Nanobody side chains at the surface of an Apibacter DUF1508 protein

The target is a DUF1508 domain-containing protein from an unclassified Apibacter, possibly just one domain of it: MKHSANKKKFYFEIHTDEAELTDLNYRFYFDLIDEKGKILLKSWQFTNKTNCRNGIKTVIRNSKNEDRFEVEKIYDQKWMVRMKTVNSKTIAIIPKEFDTEEEAKNFIEDLKSLTLETPVVDNTKIKN

The starting binder is a nanobody: QVQLVESGGGLVQPGGSLRLSCAASGSDFSFSNHGWYRQAPGKQRELVAHINFYGIIHYADSVKGRFTISRDNAKNTVYLQMNSLKPEDTAVYYCNEHSFNWAGDGGPGGGSTTSWGQGTQVTVSS

Predicted complex (target, then binder):
């Protein structure tokens, strides 16, 4: 029985970098979070909240296509996963380091459950 | 161009301590992965410690409990605190950065870049 039949409950959470927070230099990013509060995927920064929300939509769209992921060997039989554009630029990184390439691919399969109905929580205090 | 400059190496007695520093420039430091590797004469380069940009840390078994990797994002610097040094820790220590080409940036495609420093010698000898 394949894992893809099981639904997973995820949500996105929008953040700003508090160490860099100013009126002139806000940096926004988002995390994908599971039911237990574990961060599954982390984006890079955006200059405004609108672009950050568009980045979430891009992650959802690309999550359906295995070709938009890079599974890279890093060290000591460890693997990392990043989500990429067609030009191989990075959209997001999976913080987890995987013990096998197969474990990484199974994780990618779980991400196919993301949809535009996946909840988005705004954990900033900045109206934009 | 990413540049990595290691410092803090030297000669130390067994049981002593050293703190290595790696100053980075030309990179998106806060959103890159960093590591310390070492190479003793006649041996392969091996991972010592690694910290990804999310903060997940890994140590080689041979250094667990003795070495601590850390970062200061404000100074674009990664550190290796080495305590309880042993003669087998003698090696050239290299700083490493794995950078990503993020979609929000301009310029040509390409997924990631790995950069190395020139290394700093650590010698543990009585």
């Amino acid at each position: 029985m394949k894992h893809s039949a099981n639904k997973k409950k995820f949500y996105f959470e929008i953040h700003t970098d508090e160490a860099e927070l100013t009126d002139l230099n806000y940096r926004f990013y988002f995390d994908l979070i599971d039911e237990k509060g574990k961060i599954l995927l982390k984006s890079w920064q955006f200059t405004n909240k609108t672009n950050c929300r568009n980045g979430i939509k891009t992650v959802i769209r690309n999550s359906k296509n295995e070709d938009r992921f890079e599974v890279e060997k890093i060290y000591d039989q460890k693997w990392m996963v990043r989500m990429k554009t067609v030009n191989s630029k990075t959209i997001a990184i999976i913080p987890k380091e995987f013990d096998t390439e197969e474990e990484a691919k199974n994780f990618i399969e779980d991400l196919k459950s993301l949809t535009l109905e996946t909840p988005v929580v705004d954990n900033t205090k900045i109206k934009n | 161009q990413v540049q990595l400059v290691e410092s803090g190496g030297g000669l130390v007695q067994p049981g002593g301590s050293l703190r290595l520093s790696c100053a980075a420039s030309g990179s998106d430091f806060s959103f890159s992965n960093h590591g310390w590797y070492r190479q003793a004469p006649g041996k392969q380069r091996e991972l010592v410690a690694h910290i990804n940009f999310y903060g997940i840390i890994h140590y080689a078994d041979s250094v667990k409990g003795r070495f601590t990797i850390s970062r200061d994002n404000a100074k674009n610097t990664v550190y290796l605190q080495m305590n309880s040094l042993k003669p087998e820790d003698t090696a050239v220590y290299y700083c490493n950065e794995h950078s990503f080409n993020w979609a929000g940036d301009g310029g040509p495609g390409g997924g990631s870049t790995t950069s190395w420093g020139q290394g700093t010698q650590v010698t543990v000898s009585s």

The site is a set of target strands and adjoining loops, where nonpolar residues such as Trp44, Met80 and Ile93 lie among charged ones. The nanobody's CDR3 makes backbone hydrogen bonds along target residues Asn87 to Thr90, while CDR2 reaches Lys42, Tyr75 and Pro95, and CDR1 meets Trp44 and Gln45. Numbering runs sequentially along each chain, not by an antibody scheme.

All structures and outcomes here are computed rather than measured, each effect coming from a comparison of predicted interfaces. Every mutant carries one nanobody swap and is judged against the incumbent, the best design up to that point.

Alanine in place of Gly110, in CDR3, is predicted to be damaging. The glycine forms a backbone hydrogen bond with target Asn87, and the mutant has no reliable docked arrangement. Glycine permits backbone angles that alanine disfavors, so the loop may need that freedom or simply lack room for a methyl group.

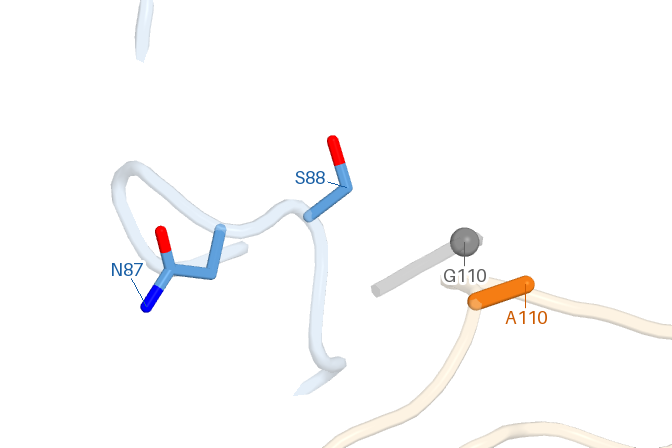
Alanine in place of Gly110 near target Asn87 and Ser88, with the old side chain gray, the new one orange and target residues blue. Here and below, any dashes link polar atoms that lie close in one sampled model; the text counts only contacts that most of the models share.

With glutamine in place of Asn33, in CDR1, predicted affinity falls. The asparagine has no persistent contact with the target, yet lengthening it leaves the binder's placement uncertain. The contacts do not explain this result.

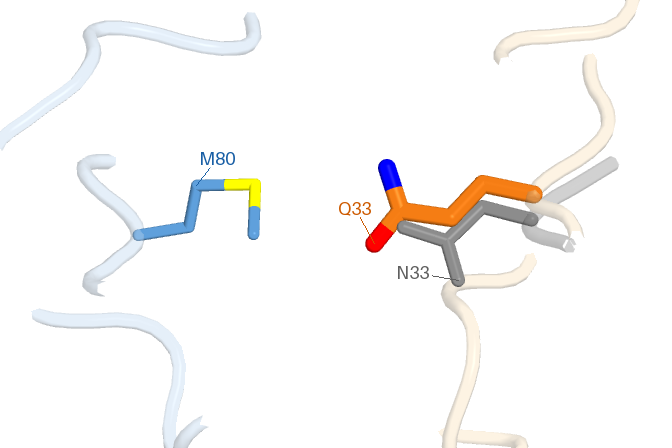
Glutamine in place of Asn33, shown with target Met80.

Aspartate in place of Tyr54, in CDR2, is predicted to be damaging. The tyrosine rests against target Ile39, Lys42 and Pro95, whereas the mutant cannot be placed with confidence. A short, charged side chain probably suits these largely nonpolar contacts poorly, even with a lysine nearby.

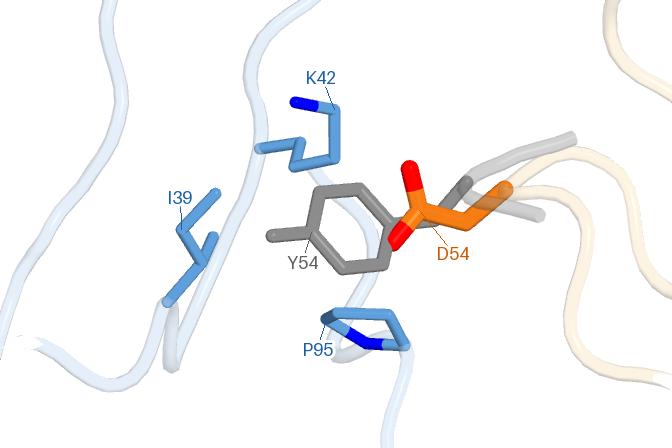
Aspartate in place of Tyr54, with target Ile39, Lys42 and Pro95.

Phenylalanine in place of Tyr54 is predicted to be advantageous, and this mutant becomes the incumbent. The ring keeps target Lys42 and Pro95, leaves Ile39, and picks up Met80 and Ile93. Without the hydroxyl, it plausibly settles more easily into a hydrophobic patch.

The surroundings shift too. Nanobody His98 and Ser112 gain hydrogen bonds to target Glu72, while Asn52 loses its bond to the target's Pro95 backbone. Nanobody Phe53 and Trp102 also let go of target Lys42 and Ser43, respectively, so the benefit may not be purely local.

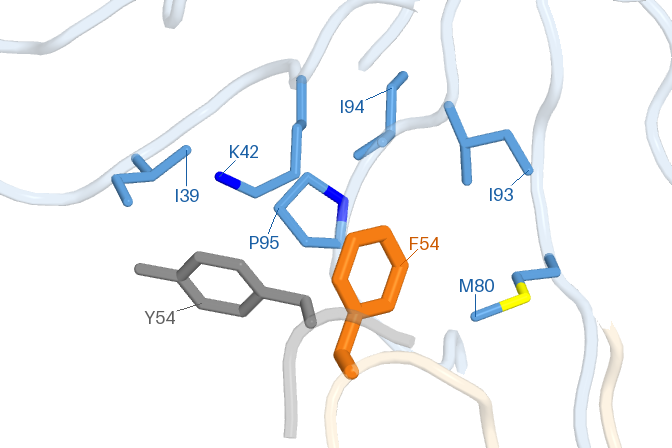
Phenylalanine in place of Tyr54, with target Ile39, Lys42, Met80, Ile93 and Pro95.

Glutamine in place of Phe54 makes predicted affinity fall sharply. It still reaches target Lys42 and Pro95 but gives up Met80 and Ile93. Like the aspartate, it suggests that a polar side chain is a poor match for this patch.

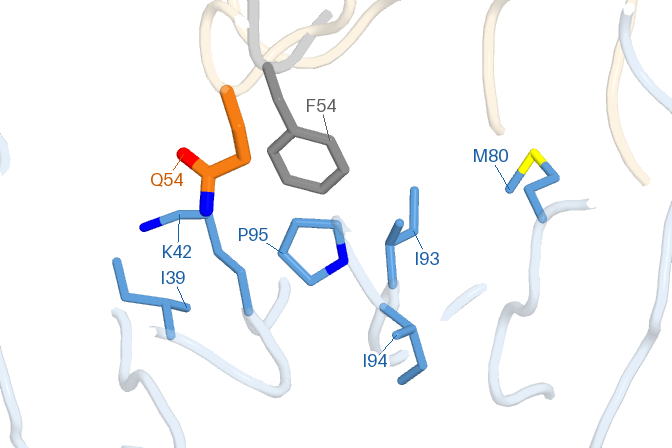
Glutamine in place of Phe54, with target Lys42, Met80, Ile93 and Pro95.

Methionine in place of Gly111, in CDR3, is predicted to be damaging. In the incumbent this glycine only grazes target Arg82 and Ser88, and the methionine finds no lasting partner. The added bulk may restrict the loop while offering nothing in return.

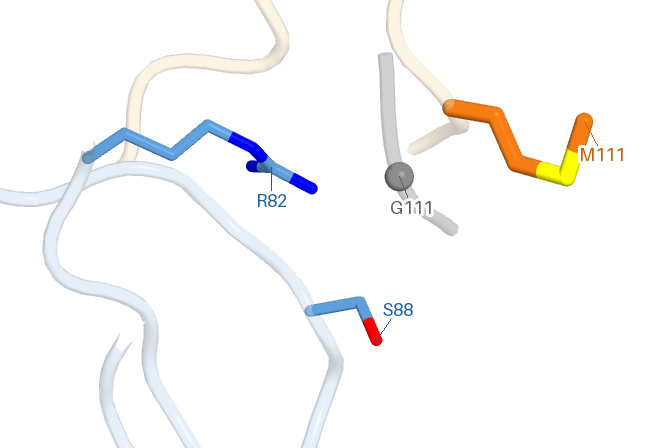
Methionine in place of Gly111, beside target Arg82 and Ser88.

For glycine in place of Ser112, also in CDR3, the predicted damage is severe. The serine hydrogen-bonds to target Glu72, and the mutant has no dependable binding geometry. A hydroxyl is a good partner for a carboxylate, and removing it may both cost an anchor and loosen a loop already rich in glycine.

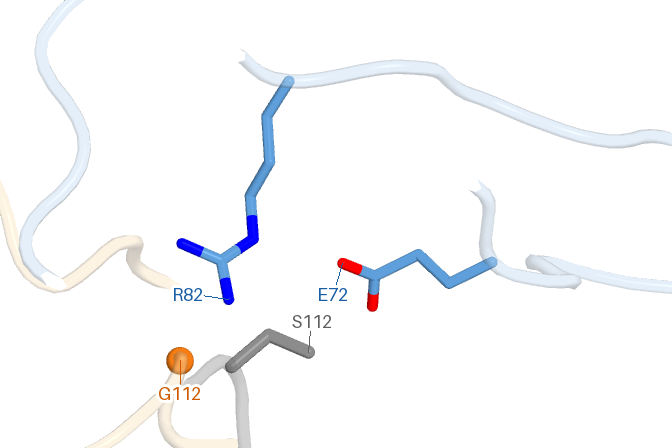
Glycine in place of Ser112, near target Glu72 and Arg82.

Glutamate in place of Phe100, in CDR3, brings a large fall in predicted affinity. The phenylalanine lies against target Met80, Thr90 and Ile93, and its backbone hydrogen-bonds to Thr90. With glutamate, no convincing complex emerges, probably because a charge is costly to bury where the ring covered nonpolar surface.

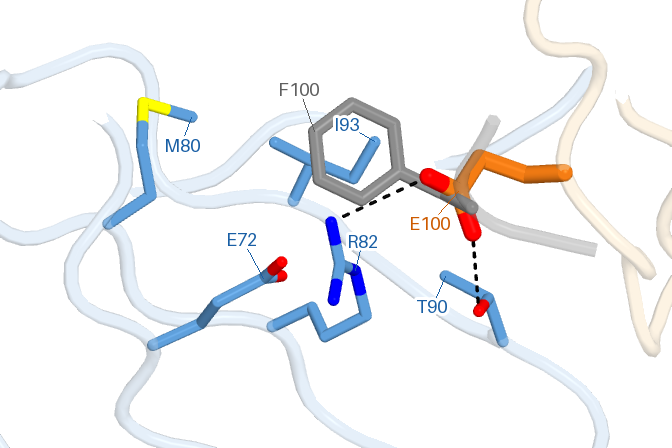
Glutamate in place of Phe100, with target Glu72, Met80, Arg82, Thr90 and Ile93.

Valine in place of Phe54 is predicted to be tolerated, with no clear change, so phenylalanine stays. Valine keeps only target Pro95, losing Lys42, Met80 and Ile93. Meanwhile target Lys89 gains a salt bridge with nanobody Asp105 and loses a hydrogen bond to the nanobody's Gly106 backbone.

Since valine also lacks the Met80 and Ile93 contacts, their loss alone is unlikely to explain the glutamine result. Nonpolar character seems to matter more at position 54 than size, although the new salt bridge could be compensating.

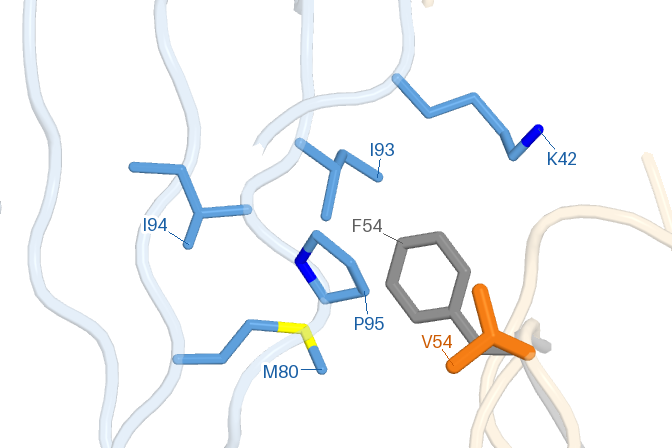
Valine in place of Phe54, with target Lys42, Met80, Ile93 and Pro95.

With threonine in place of Asn52, in CDR2, predicted affinity rises, and the swap is carried forward. By this stage the asparagine hydrogen-bonds to target Glu97, which threonine merely brushes. Nearby, nanobody Phe54 trades target Lys42 for Lys96. A compact, branched residue may seat the loop better, though the contacts do not settle why giving up a hydrogen bond helps.

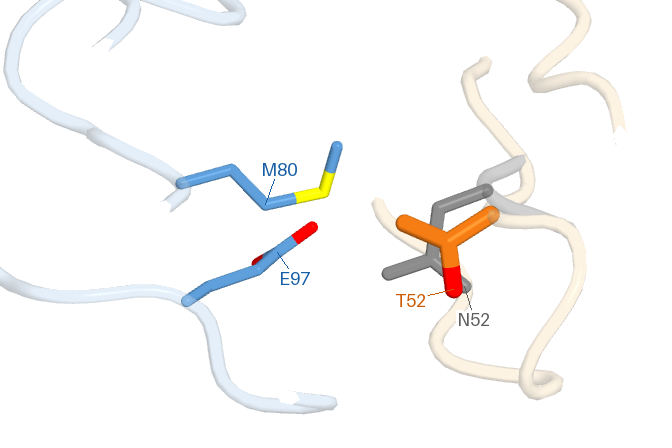
Threonine in place of Asn52, with target Met80 and Glu97.

Glutamine in place of Trp102, in CDR3, is predicted to be highly damaging. The tryptophan spans target Trp44, Thr90, Ala92 and Ile93, while glutamine retains only Trp44. Nanobody Gly110 also loses its backbone bond to target Asn87. The broad indole apparently covers a surface that a slim polar chain cannot, and may steady the rest of the loop.

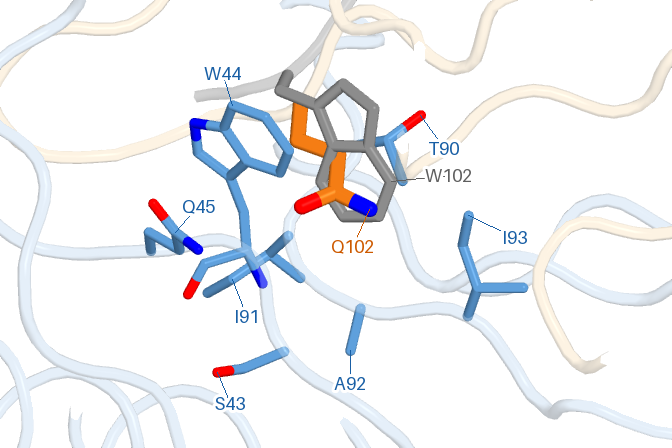
Glutamine in place of Trp102, with target Trp44, Thr90, Ala92 and Ile93.

Predicted affinity falls steeply with leucine in place of Thr52. Where threonine lightly meets target Glu97, leucine presses against both Glu97 and Ile74, and nanobody Phe54 loses target Lys96. Extra contact is not necessarily a better fit: the larger, wholly nonpolar side chain may crowd the carboxylate and displace CDR2.

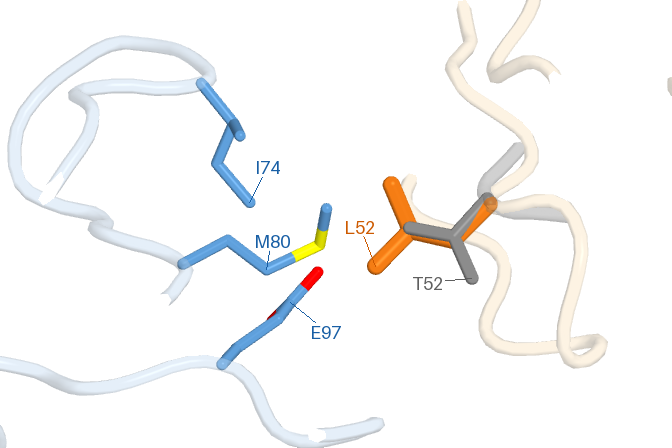
Leucine in place of Thr52, with target Ile74, Met80 and Glu97.

Arginine in place of Phe31, in CDR1, is predicted to be advantageous and gives a new incumbent. The phenylalanine touches target Trp44 and Gln45, whereas arginine keeps just Gln45. No new salt bridge or hydrogen bond accounts for the gain. If this spot is partly exposed to water, a flexible charged chain may suit it better than a hydrophobic ring.

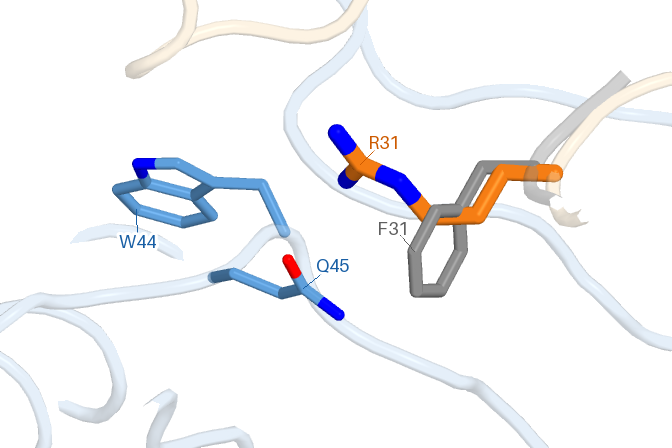
Arginine in place of Phe31, beside target Trp44 and Gln45.

Aspartate in place of Asn101, in CDR3, leaves predicted affinity essentially unchanged and is not adopted. Both residues lie against target Lys89 and bond backbone to backbone with Thr90, and aspartate adds a salt bridge to Lys89. Nanobody Ser112 gains a hydrogen bond to target Arg82, but nanobody Gly107 loses its backbone bond to Lys89. These changes may roughly cancel.

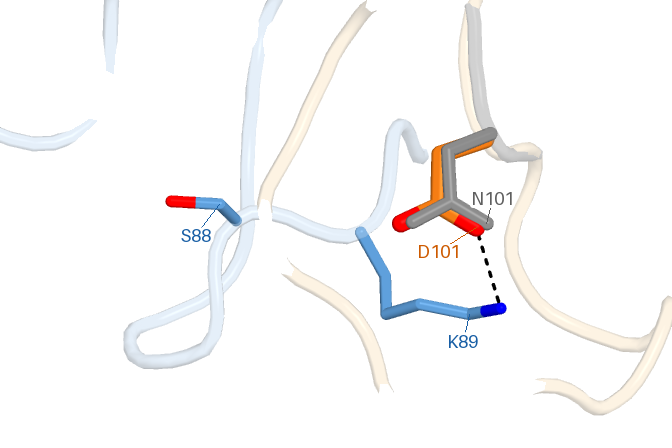
Aspartate in place of Asn101, near target Ser88 and Lys89.

Lysine in place of Asn101 is predicted to be tolerated, about level with the incumbent, which keeps asparagine. Contact with target Lys89 disappears, but the backbone bond to Thr90 holds. Nanobody Phe54 trades target Met80 for Ile93, nanobody Phe100 trades packing against target Thr90 for Arg82, and a backbone bond from nanobody Gly111 to target Ser88 replaces the one from Gly110 to Asn87. With either charge accepted, position 101 seems to contribute mainly through its backbone.

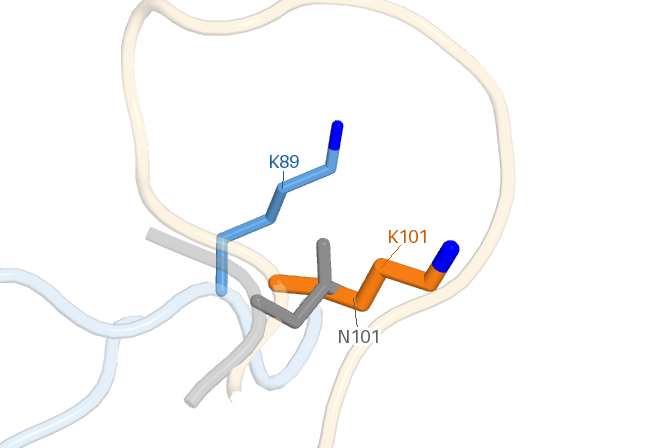
Lysine in place of Asn101, beside target Lys89.

The best design overall combines arginine in place of Phe31, threonine in place of Asn52 and phenylalanine in place of Tyr54. Its interface is confidently modelled, and it is predicted to bind far better than the starting nanobody.

Its sequence is: QVQLVESGGGLVQPGGSLRLSCAASGSDFSRSNHGWYRQAPGKQRELVAHITFFGIIHYADSVKGRFTISRDNAKNTVYLQMNSLKPEDTAVYYCNEHSFNWAGDGGPGGGSTTSWGQGTQVTVSS

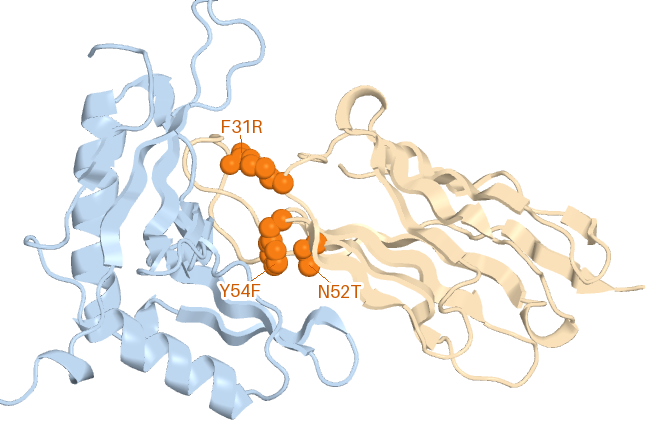
The final complex, with the target pale blue, the nanobody pale orange and side chains that differ from the start shown as orange spheres.

For this target, the predictions favor large hydrophobic side chains in CDR3, with Phe100 over target Met80, Thr90 and Ile93, and Trp102 against target Trp44, Thr90 and Ile93. They also favor keeping the loop's backbone bonds along target Asn87 to Thr90, glycine at nanobody positions 110 and 111, and Ser112 as a hydrogen-bond donor to target Glu72. Position 101 accepts neutral, acidic or basic side chains.

In CDR2, the preference is for a nonpolar residue at 54 beside target Pro95, either phenylalanine or valine, and a compact threonine at 52 beside target Glu97. In CDR1, arginine is favored over phenylalanine at 31, and asparagine over glutamine at 33. The swaps the predictions warn against most are polar or charged replacements at 54, 100 and 102, added bulk at 52, 110 and 111, and removal of the serine side chain at 112.